Target, a DUF4404 family protein from a Leptospiraceae bacterium: MIQDTISKIEENIKNTQNINDEKKEAILGLINSLKEEVIELSKTNHEDATTVANFTKVSTHEATKSTKDEELLGLSLKGLSQSVTKFEASHPDLVAVVNSICSSLSNSGF

Starting minibinder, 72 residues: SSPEERRLRAELRELERQLREAEAAFAEAQRALREAEAEEERARLRAEADDRESIVLFIIAWYSLIEGQLAQ

Co-folded model of the target and the binder:
């Protein structure tokens, strides 16, 4: 289920025509790092890991649309960021990759 | 219960209402996609279904996050 969610994120990014190949490759690298962190988190915090994956999917779906709902994107990214705050001490790499994803998806030209 | 707890529970009730509405809309879009025959029309309907599914997932994710905050 979590891996299916991540695979759908990767498929969406690979197939979109709305971002250039350099940004596509960069975000796919971050998603791969997130996959590793979320799978590890799921061993002890399965529902939290699911929520992180779900917010990532919603965020990337909206960010890769040709016509974006900026308010929905903003709320999705806020949710993604909030979903990992309690793990700042215990899973710093997870928090770092999520912050990088949020920054990337917020940037102009994404 | 605290004012913050009452606010979060009110948000959960509203999200439950929105979830039922979003699930119905997603099911409607899925039915339309299954009935479509033309490839171009199917692509458009698939995009719409994906958008509606994303809204369902958005609501579920926020519900889970708020529910987890109440459990702490």
């Amino acid at each position: 289920m979590i891996q299916d969610t991540i695979s759908k994120i990767e498929e969406n990014i690979k197939n979109t025509q709305n971002i250039n190949d350099e940004k596509k490759e960069a975000i796919l690298g971050l998603i791969n790092s997130l996959k590793e962190e979320v799978i590890e988190l799921s061993k002890t915090n399965h529902e939290d890991a699911t929520t992180v994956a779900n917010f990532t999917k919603v965020s990337t779906h909206e960010a890769t649309k040709s016509t974006k709902d900026e308010e929905l994107l903003g709320l999705s990214l806020k949710g993604l960021s909030q979903s990992v705050t309690k793990f700042e001490a215990s899973h710093p790499d997870l928090v770092a990759v999520v912050n990088s994803i949020c920054s990337s998806l917020s940037n102009s030209g994404f | 219960s605290s004012p913050e707890e009452r606010r979060l529970r009110a948000e959960l009730r509203e999200l439950e209402r929105q979830l039922r509405e979003a699930e119905a809309a997603f099911a409607e879009a899925q039915r339309a996609l299954r009935e479509a025959e033309a490839e171009e029309e199917r692509a458009r309907l698939r995009a719409e279904a994906d958008d509606r599914e994303s809204i369902v997932l958005f609501i579920i994710a926020w519900y889970s996050l708020i529910e987890g905050q109440l459990a702490q």

The site is largely helical. Target Phe55, Val58, Leu72 and Leu75 form a hydrophobic patch, bordered by polar target residues that include Asn54, Lys57, His61, Glu62, Lys65 and Gln82. The binder meets it with its second helix, where every replacement below sits. All structures and effects come from computation, with none measured in an experiment. Each step starts from the parent sequence, the best design so far, and residues are the binder's unless assigned to the target.

Step 1 is Phe58Asp, at a ring resting against target Val58, Leu72, Leu75 and Ser76. The predicted loss is large. No reliable binding pose emerges, probably because burying a carboxylate in a hydrophobic patch is costly.

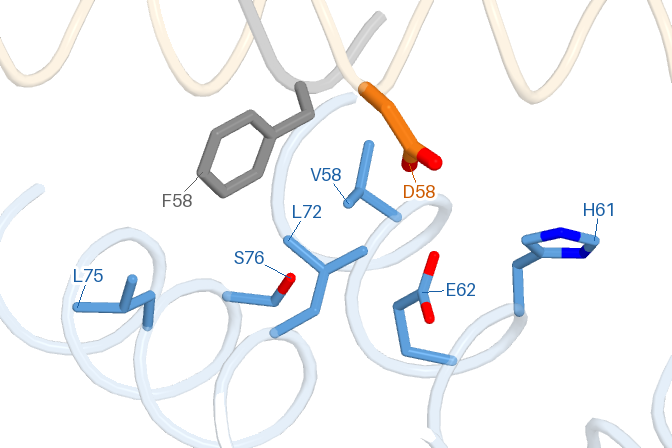
Phe58Asp near target Val58, Leu72, Leu75 and Ser76, with the old side chain gray, the new one orange and target residues blue. Here and below, any dashes link polar atoms that lie close in one sampled model; the text counts only contacts that most of the models share.

Step 2, Phe58Leu + Ala61Ser, changes the same ring and an alanine touching target Phe55. Predicted binding is essentially unchanged, and the parent sequence stays. Leu58 trades target Leu72 for target Phe55, which Ser61 also touches, while Trp62 gains a hydrogen bond to the backbone of target Leu75. The replacements could each be neutral or could cancel.

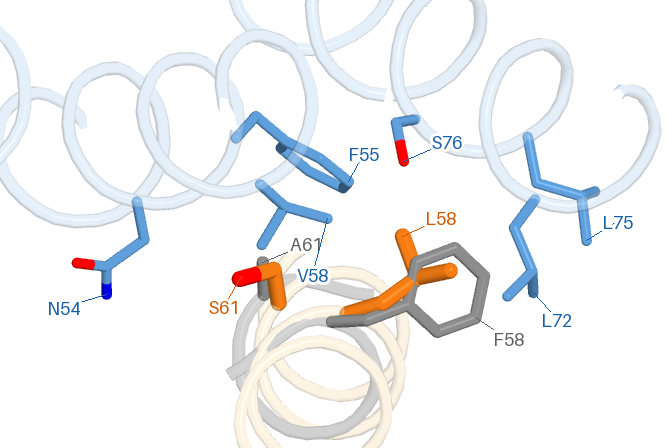
Phe58Leu + Ala61Ser beside target Phe55, Val58, Leu72 and Leu75.

Step 3, Ser64Gly, removes a side chain that only grazes target Thr51. It scores about level with the parent sequence and is not kept. Gly64 remains marginal, and Ala61 picks up target Asn54. The serine apparently contributes little.

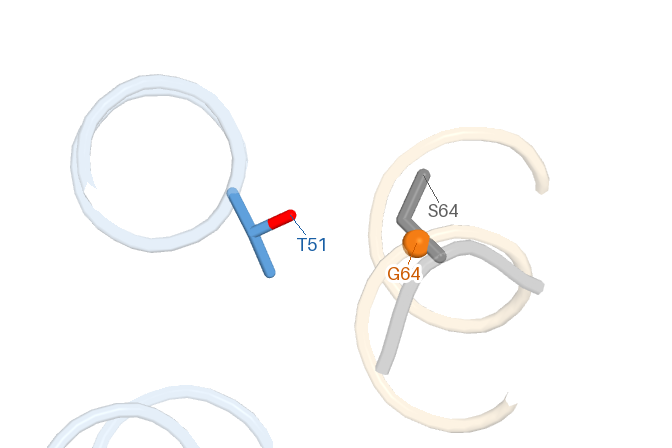
Ser64Gly beside target Thr51.

Step 4 is Asp51His. The aspartate forms a hydrogen bond to target His61 and a salt bridge with target Lys65. Predicted binding is sharply reduced. The complex cannot be modelled with confidence, suggesting that a negative charge here helps anchor the helix.

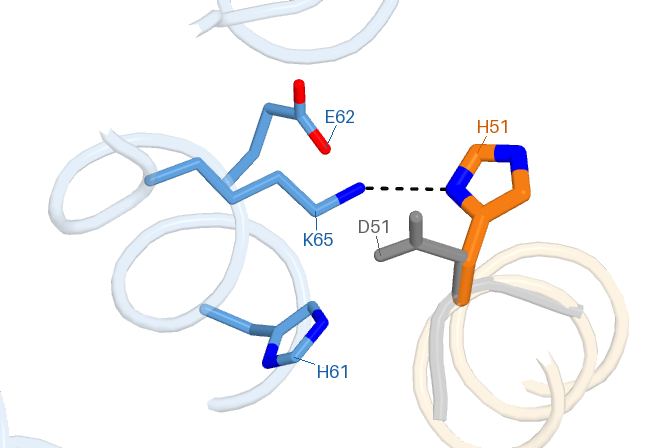
Asp51His near target His61, Glu62 and Lys65.

Step 5, Ala49Val + Gln69Glu, changes residues with no lasting target contact. The pair is predicted to bind more tightly and enters the parent sequence. Val49 stays off the interface, Glu69 brushes target Gln82, and Trp62 now leans on that glutamine too. Better contact at this edge may help, but neither replacement can be credited alone.

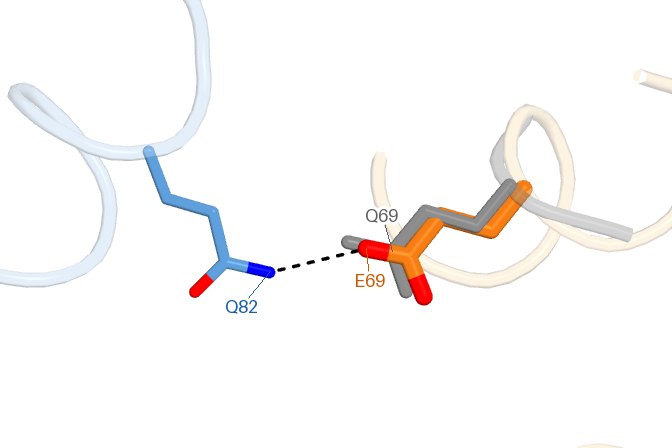
Gln69Glu beside target Gln82.

Step 6, Ala61Asn, puts an amide where a methyl group meets target Phe55. It scores below the parent sequence. Asn61 keeps that contact and hydrogen-bonds to target Asn54, but Leu57 loses target Lys57, Phe58 loses target Val58, and Asp51 approaches the like-charged target Glu62. The larger side chain seems to shift the helix.

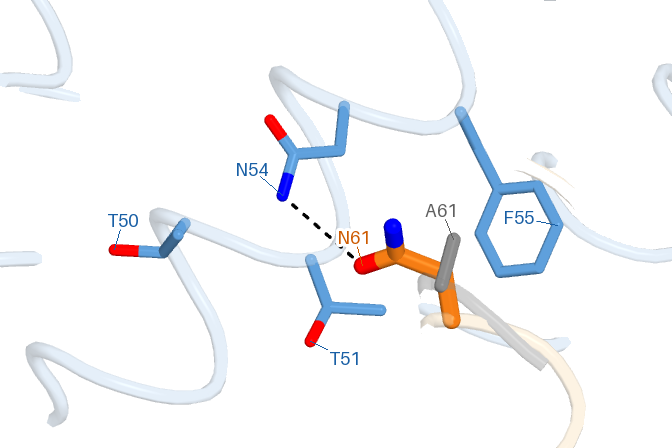
Ala61Asn near target Thr51, Asn54 and Phe55.

Step 7 is Ser54Asp + Leu57Trp. Ser54 touches target His61 and hydrogen-bonds to target Glu62, while Leu57 lies against target Asn54, Lys57 and Val58. A large predicted loss follows, with no dependable pose. Repulsion from target Glu62, crowding by the indole, or both could be responsible.

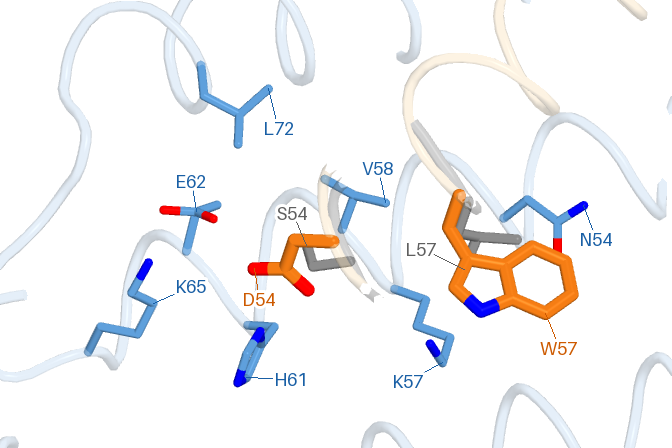
Ser54Asp + Leu57Trp near target Asn54, Lys57, Val58, His61 and Glu62.

Step 8, Ile55Tyr, replaces a residue that scarcely reaches target Leu72. Predicted binding is improved, and Tyr55 is carried forward. The ring settles against that leucine, and its longer reach plausibly outweighs the loss of the hydrogen bond between Ser54 and target Glu62.

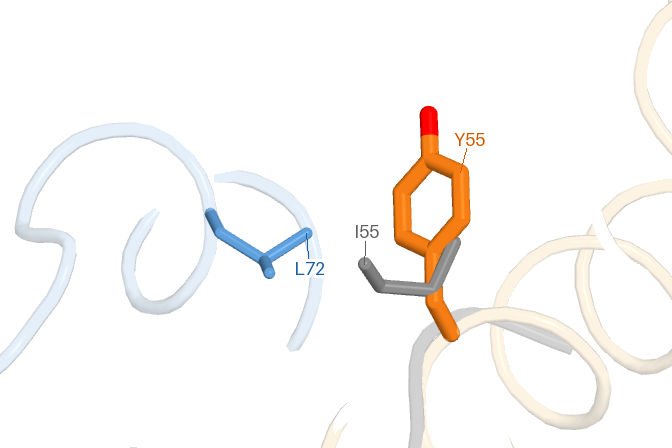
Ile55Tyr beside target Leu72.

Step 9, Tyr55Pro + Phe58Leu, changes both rings that touch target Leu72, with Phe58 also covering target Val58, Leu75 and Ser76. The variant is predicted to bind much more weakly. Pro55 makes no stable contact, Leu58 sits as in step 2, and Asp51 loses its salt bridge to target Lys65. Proline, which disrupts helical hydrogen bonding, is the likelier cause, though it is not tested alone.

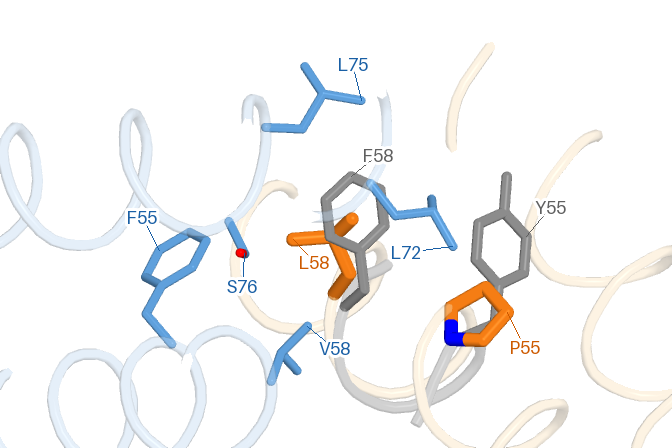
Tyr55Pro + Phe58Leu near target Phe55, Val58, Leu72 and Leu75.

Step 10, Arg46Glu, reverses a charge at a position without consistent target contact. It scores far below the parent sequence. Glu46 is also off the interface, so the contacts do not explain the result.

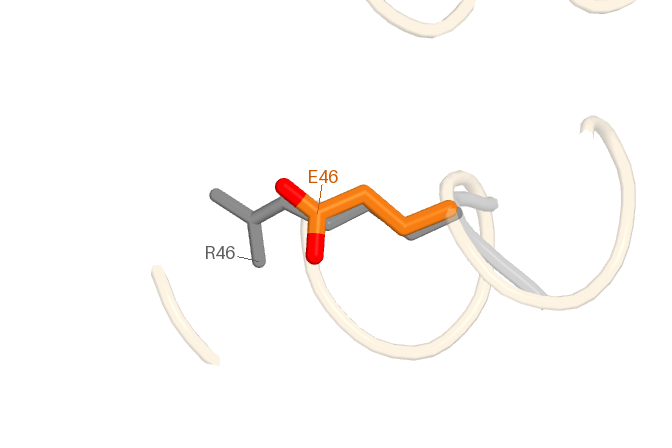
Arg46Glu, with no target residue near enough to draw.

Step 11, Leu57Val, shortens the side chain lying on target Asn54, Lys57 and Val58. Predicted binding is reduced. Valine loses target Lys57 while keeping the others, presumably for lack of reach.

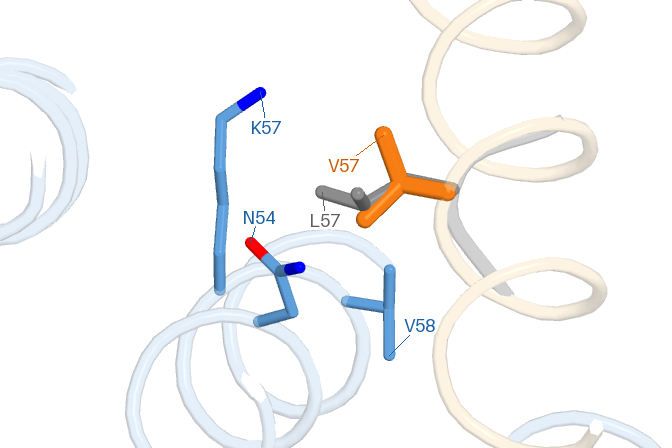
Leu57Val beside target Asn54, Lys57 and Val58.

Step 12, Leu57Phe, offers those same target residues an aromatic ring. The result is a large predicted loss. Phenylalanine only skims them, which suggests that shape matters here more than hydrophobic bulk.

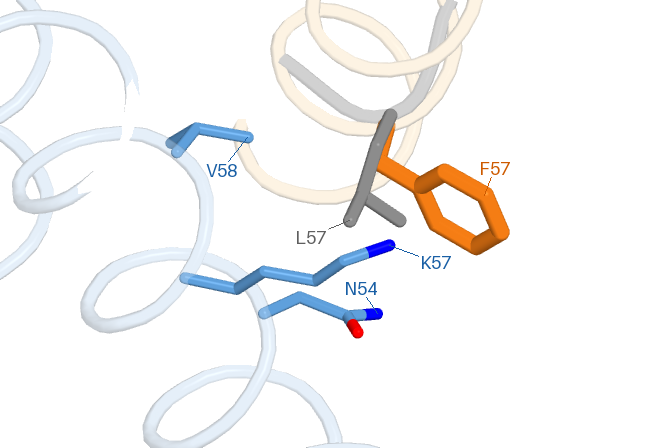
Leu57Phe beside target Asn54, Lys57 and Val58.

Step 13, Ser54Leu + Leu57Asp, changes that leucine again, along with the serine on target His61. The pair is predicted to bind more weakly. Leu54 touches target Val58 and His61, and Asp57 forms a salt bridge with target Lys57. These contacts apparently fail to repay the lost Leu57 packing and the broken hydrogen bond from Asp51 to target His61.

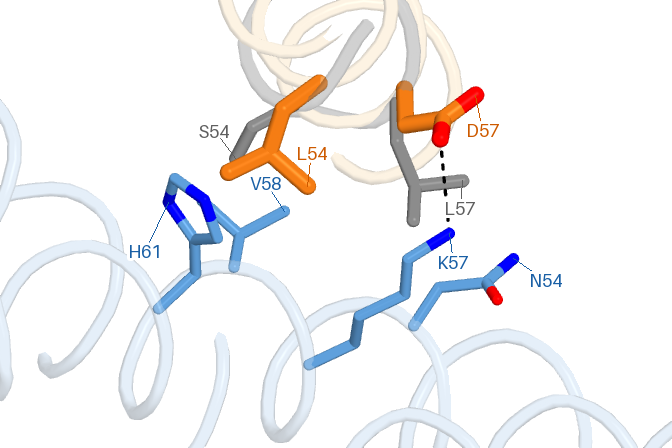
Ser54Leu + Leu57Asp near target Asn54, Lys57, Val58 and His61.

Step 14 is Phe58Leu alone, at the ring covering target Val58, Leu72, Leu75 and Ser76. The predicted gain is large, and Leu58 joins the parent sequence. It exchanges target Leu72 for target Phe55, while Trp62 now presses on target Leu75 and hydrogen-bonds to its backbone. The smaller residue may let the tryptophan seat more closely. In hindsight, Pro55 probably masked this benefit in step 9. Step 2 differed both in carrying Ser61 and in lacking later replacements such as Tyr55, which covers target Leu72.

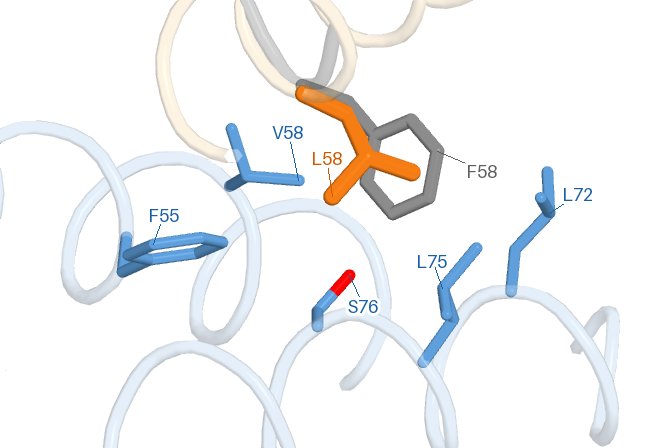
Phe58Leu among target Phe55, Val58, Leu72, Leu75 and Ser76.

Step 15 repeats Ala61Asn in the new parent sequence, where the alanine still touches target Phe55. Predicted binding is greatly reduced. The hydrogen bond to target Asn54 returns, but again Leu57 loses target Lys57 and Asp51 nears target Glu62. The recurrence suggests that there is room only for a small residue.

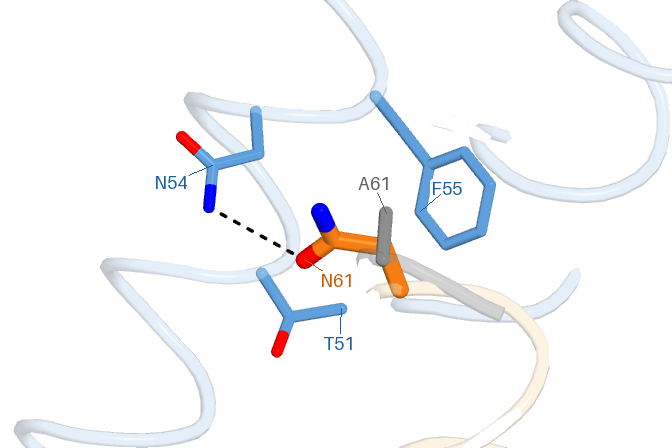
Ala61Asn beside target Thr51, Asn54 and Phe55.

Step 16, Leu58Val, shortens the residue on target Phe55, Val58, Leu75 and Ser76. It scores far below the parent sequence. Valine keeps these partners and adds target Leu72, and Tyr55 hydrogen-bonds to target Asp69. However, Asp51 and Ser54 lose their hold on target His61, and Asp51 nears target Glu62. The short, branched side chain may reach the patch only by pulling the helix out of position.

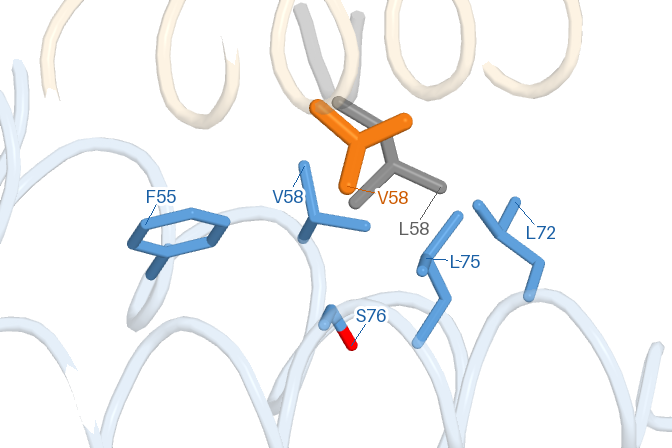
Leu58Val among target Phe55, Val58, Leu72, Leu75 and Ser76.

Step 17 is Trp62Leu. The indole spans target Phe55, Leu75, Lys78, Gly79 and Gln82 and hydrogen-bonds to the target backbone. The variant is predicted to bind far more weakly. Leu62 reaches only target Phe55 and Leu75, Leu58 loses target Leu75, and Glu69 loses a hydrogen bond to target Gln82. Leucine offers neither the broad surface nor the ring NH, which likely explains the drop.

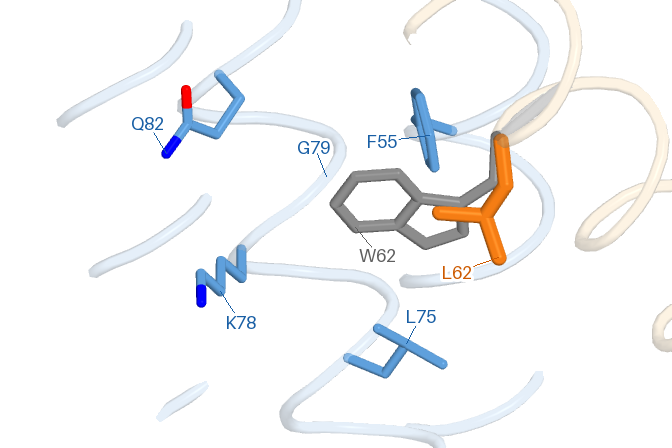
Trp62Leu among target Phe55, Leu75, Lys78, Gly79 and Gln82.

Step 18, Glu69Ala, removes the carboxylate that hydrogen-bonds to target Gln82 in the parent sequence. A large predicted loss results. Alanine has no persistent target contact, so this peripheral bond appears to matter.

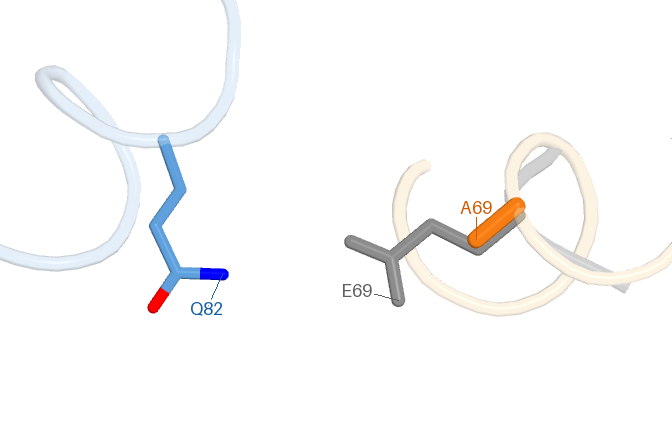
Glu69Ala beside target Gln82.

The best design overall carries Ala49Val + Ile55Tyr + Phe58Leu + Gln69Glu. Its interface is modelled with confidence, and it is predicted to bind much more tightly than the starting design.

Final sequence: SSPEERRLRAELRELERQLREAEAAFAEAQRALREAEAEEERARLRAEVDDRESYVLLIIAWYSLIEGELAQ

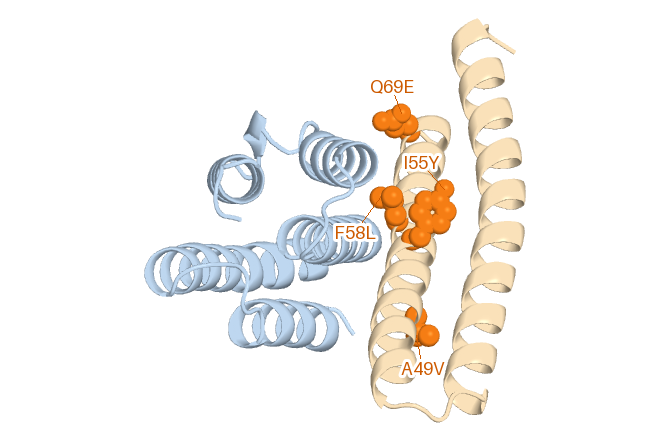
The whole final complex, with the target pale blue, the binder pale orange and side chains that differ from the start as orange spheres.

Against this target, the predictions favor a helix with a closely fitted hydrophobic face. Leu58 sits on the patch around target Phe55, Val58 and Leu75, and Trp62 supplies broad packing and a hydrogen bond to the target backbone. Around them, the preferred residues are leucine at 57, tyrosine at 55 to reach target Leu72, and something as small as alanine at 61. Leu65 covers target Phe55, Gln82 and Ser83, although no step tests it.

Polar contacts hold both ends in the models: Asp51 pairs with target His61 and Lys65, with Ser54 alongside, and Glu69 bonds to target Gln82. Arg46 is favored over glutamate for reasons the contacts do not reveal. The predictions argue against aspartate or valine at 58, valine or phenylalanine at 57, asparagine at 61, leucine at 62, removal of either acidic anchor, and probably proline within the helix. They do not reward a new hydrogen bond or salt bridge that comes at the expense of the central packing.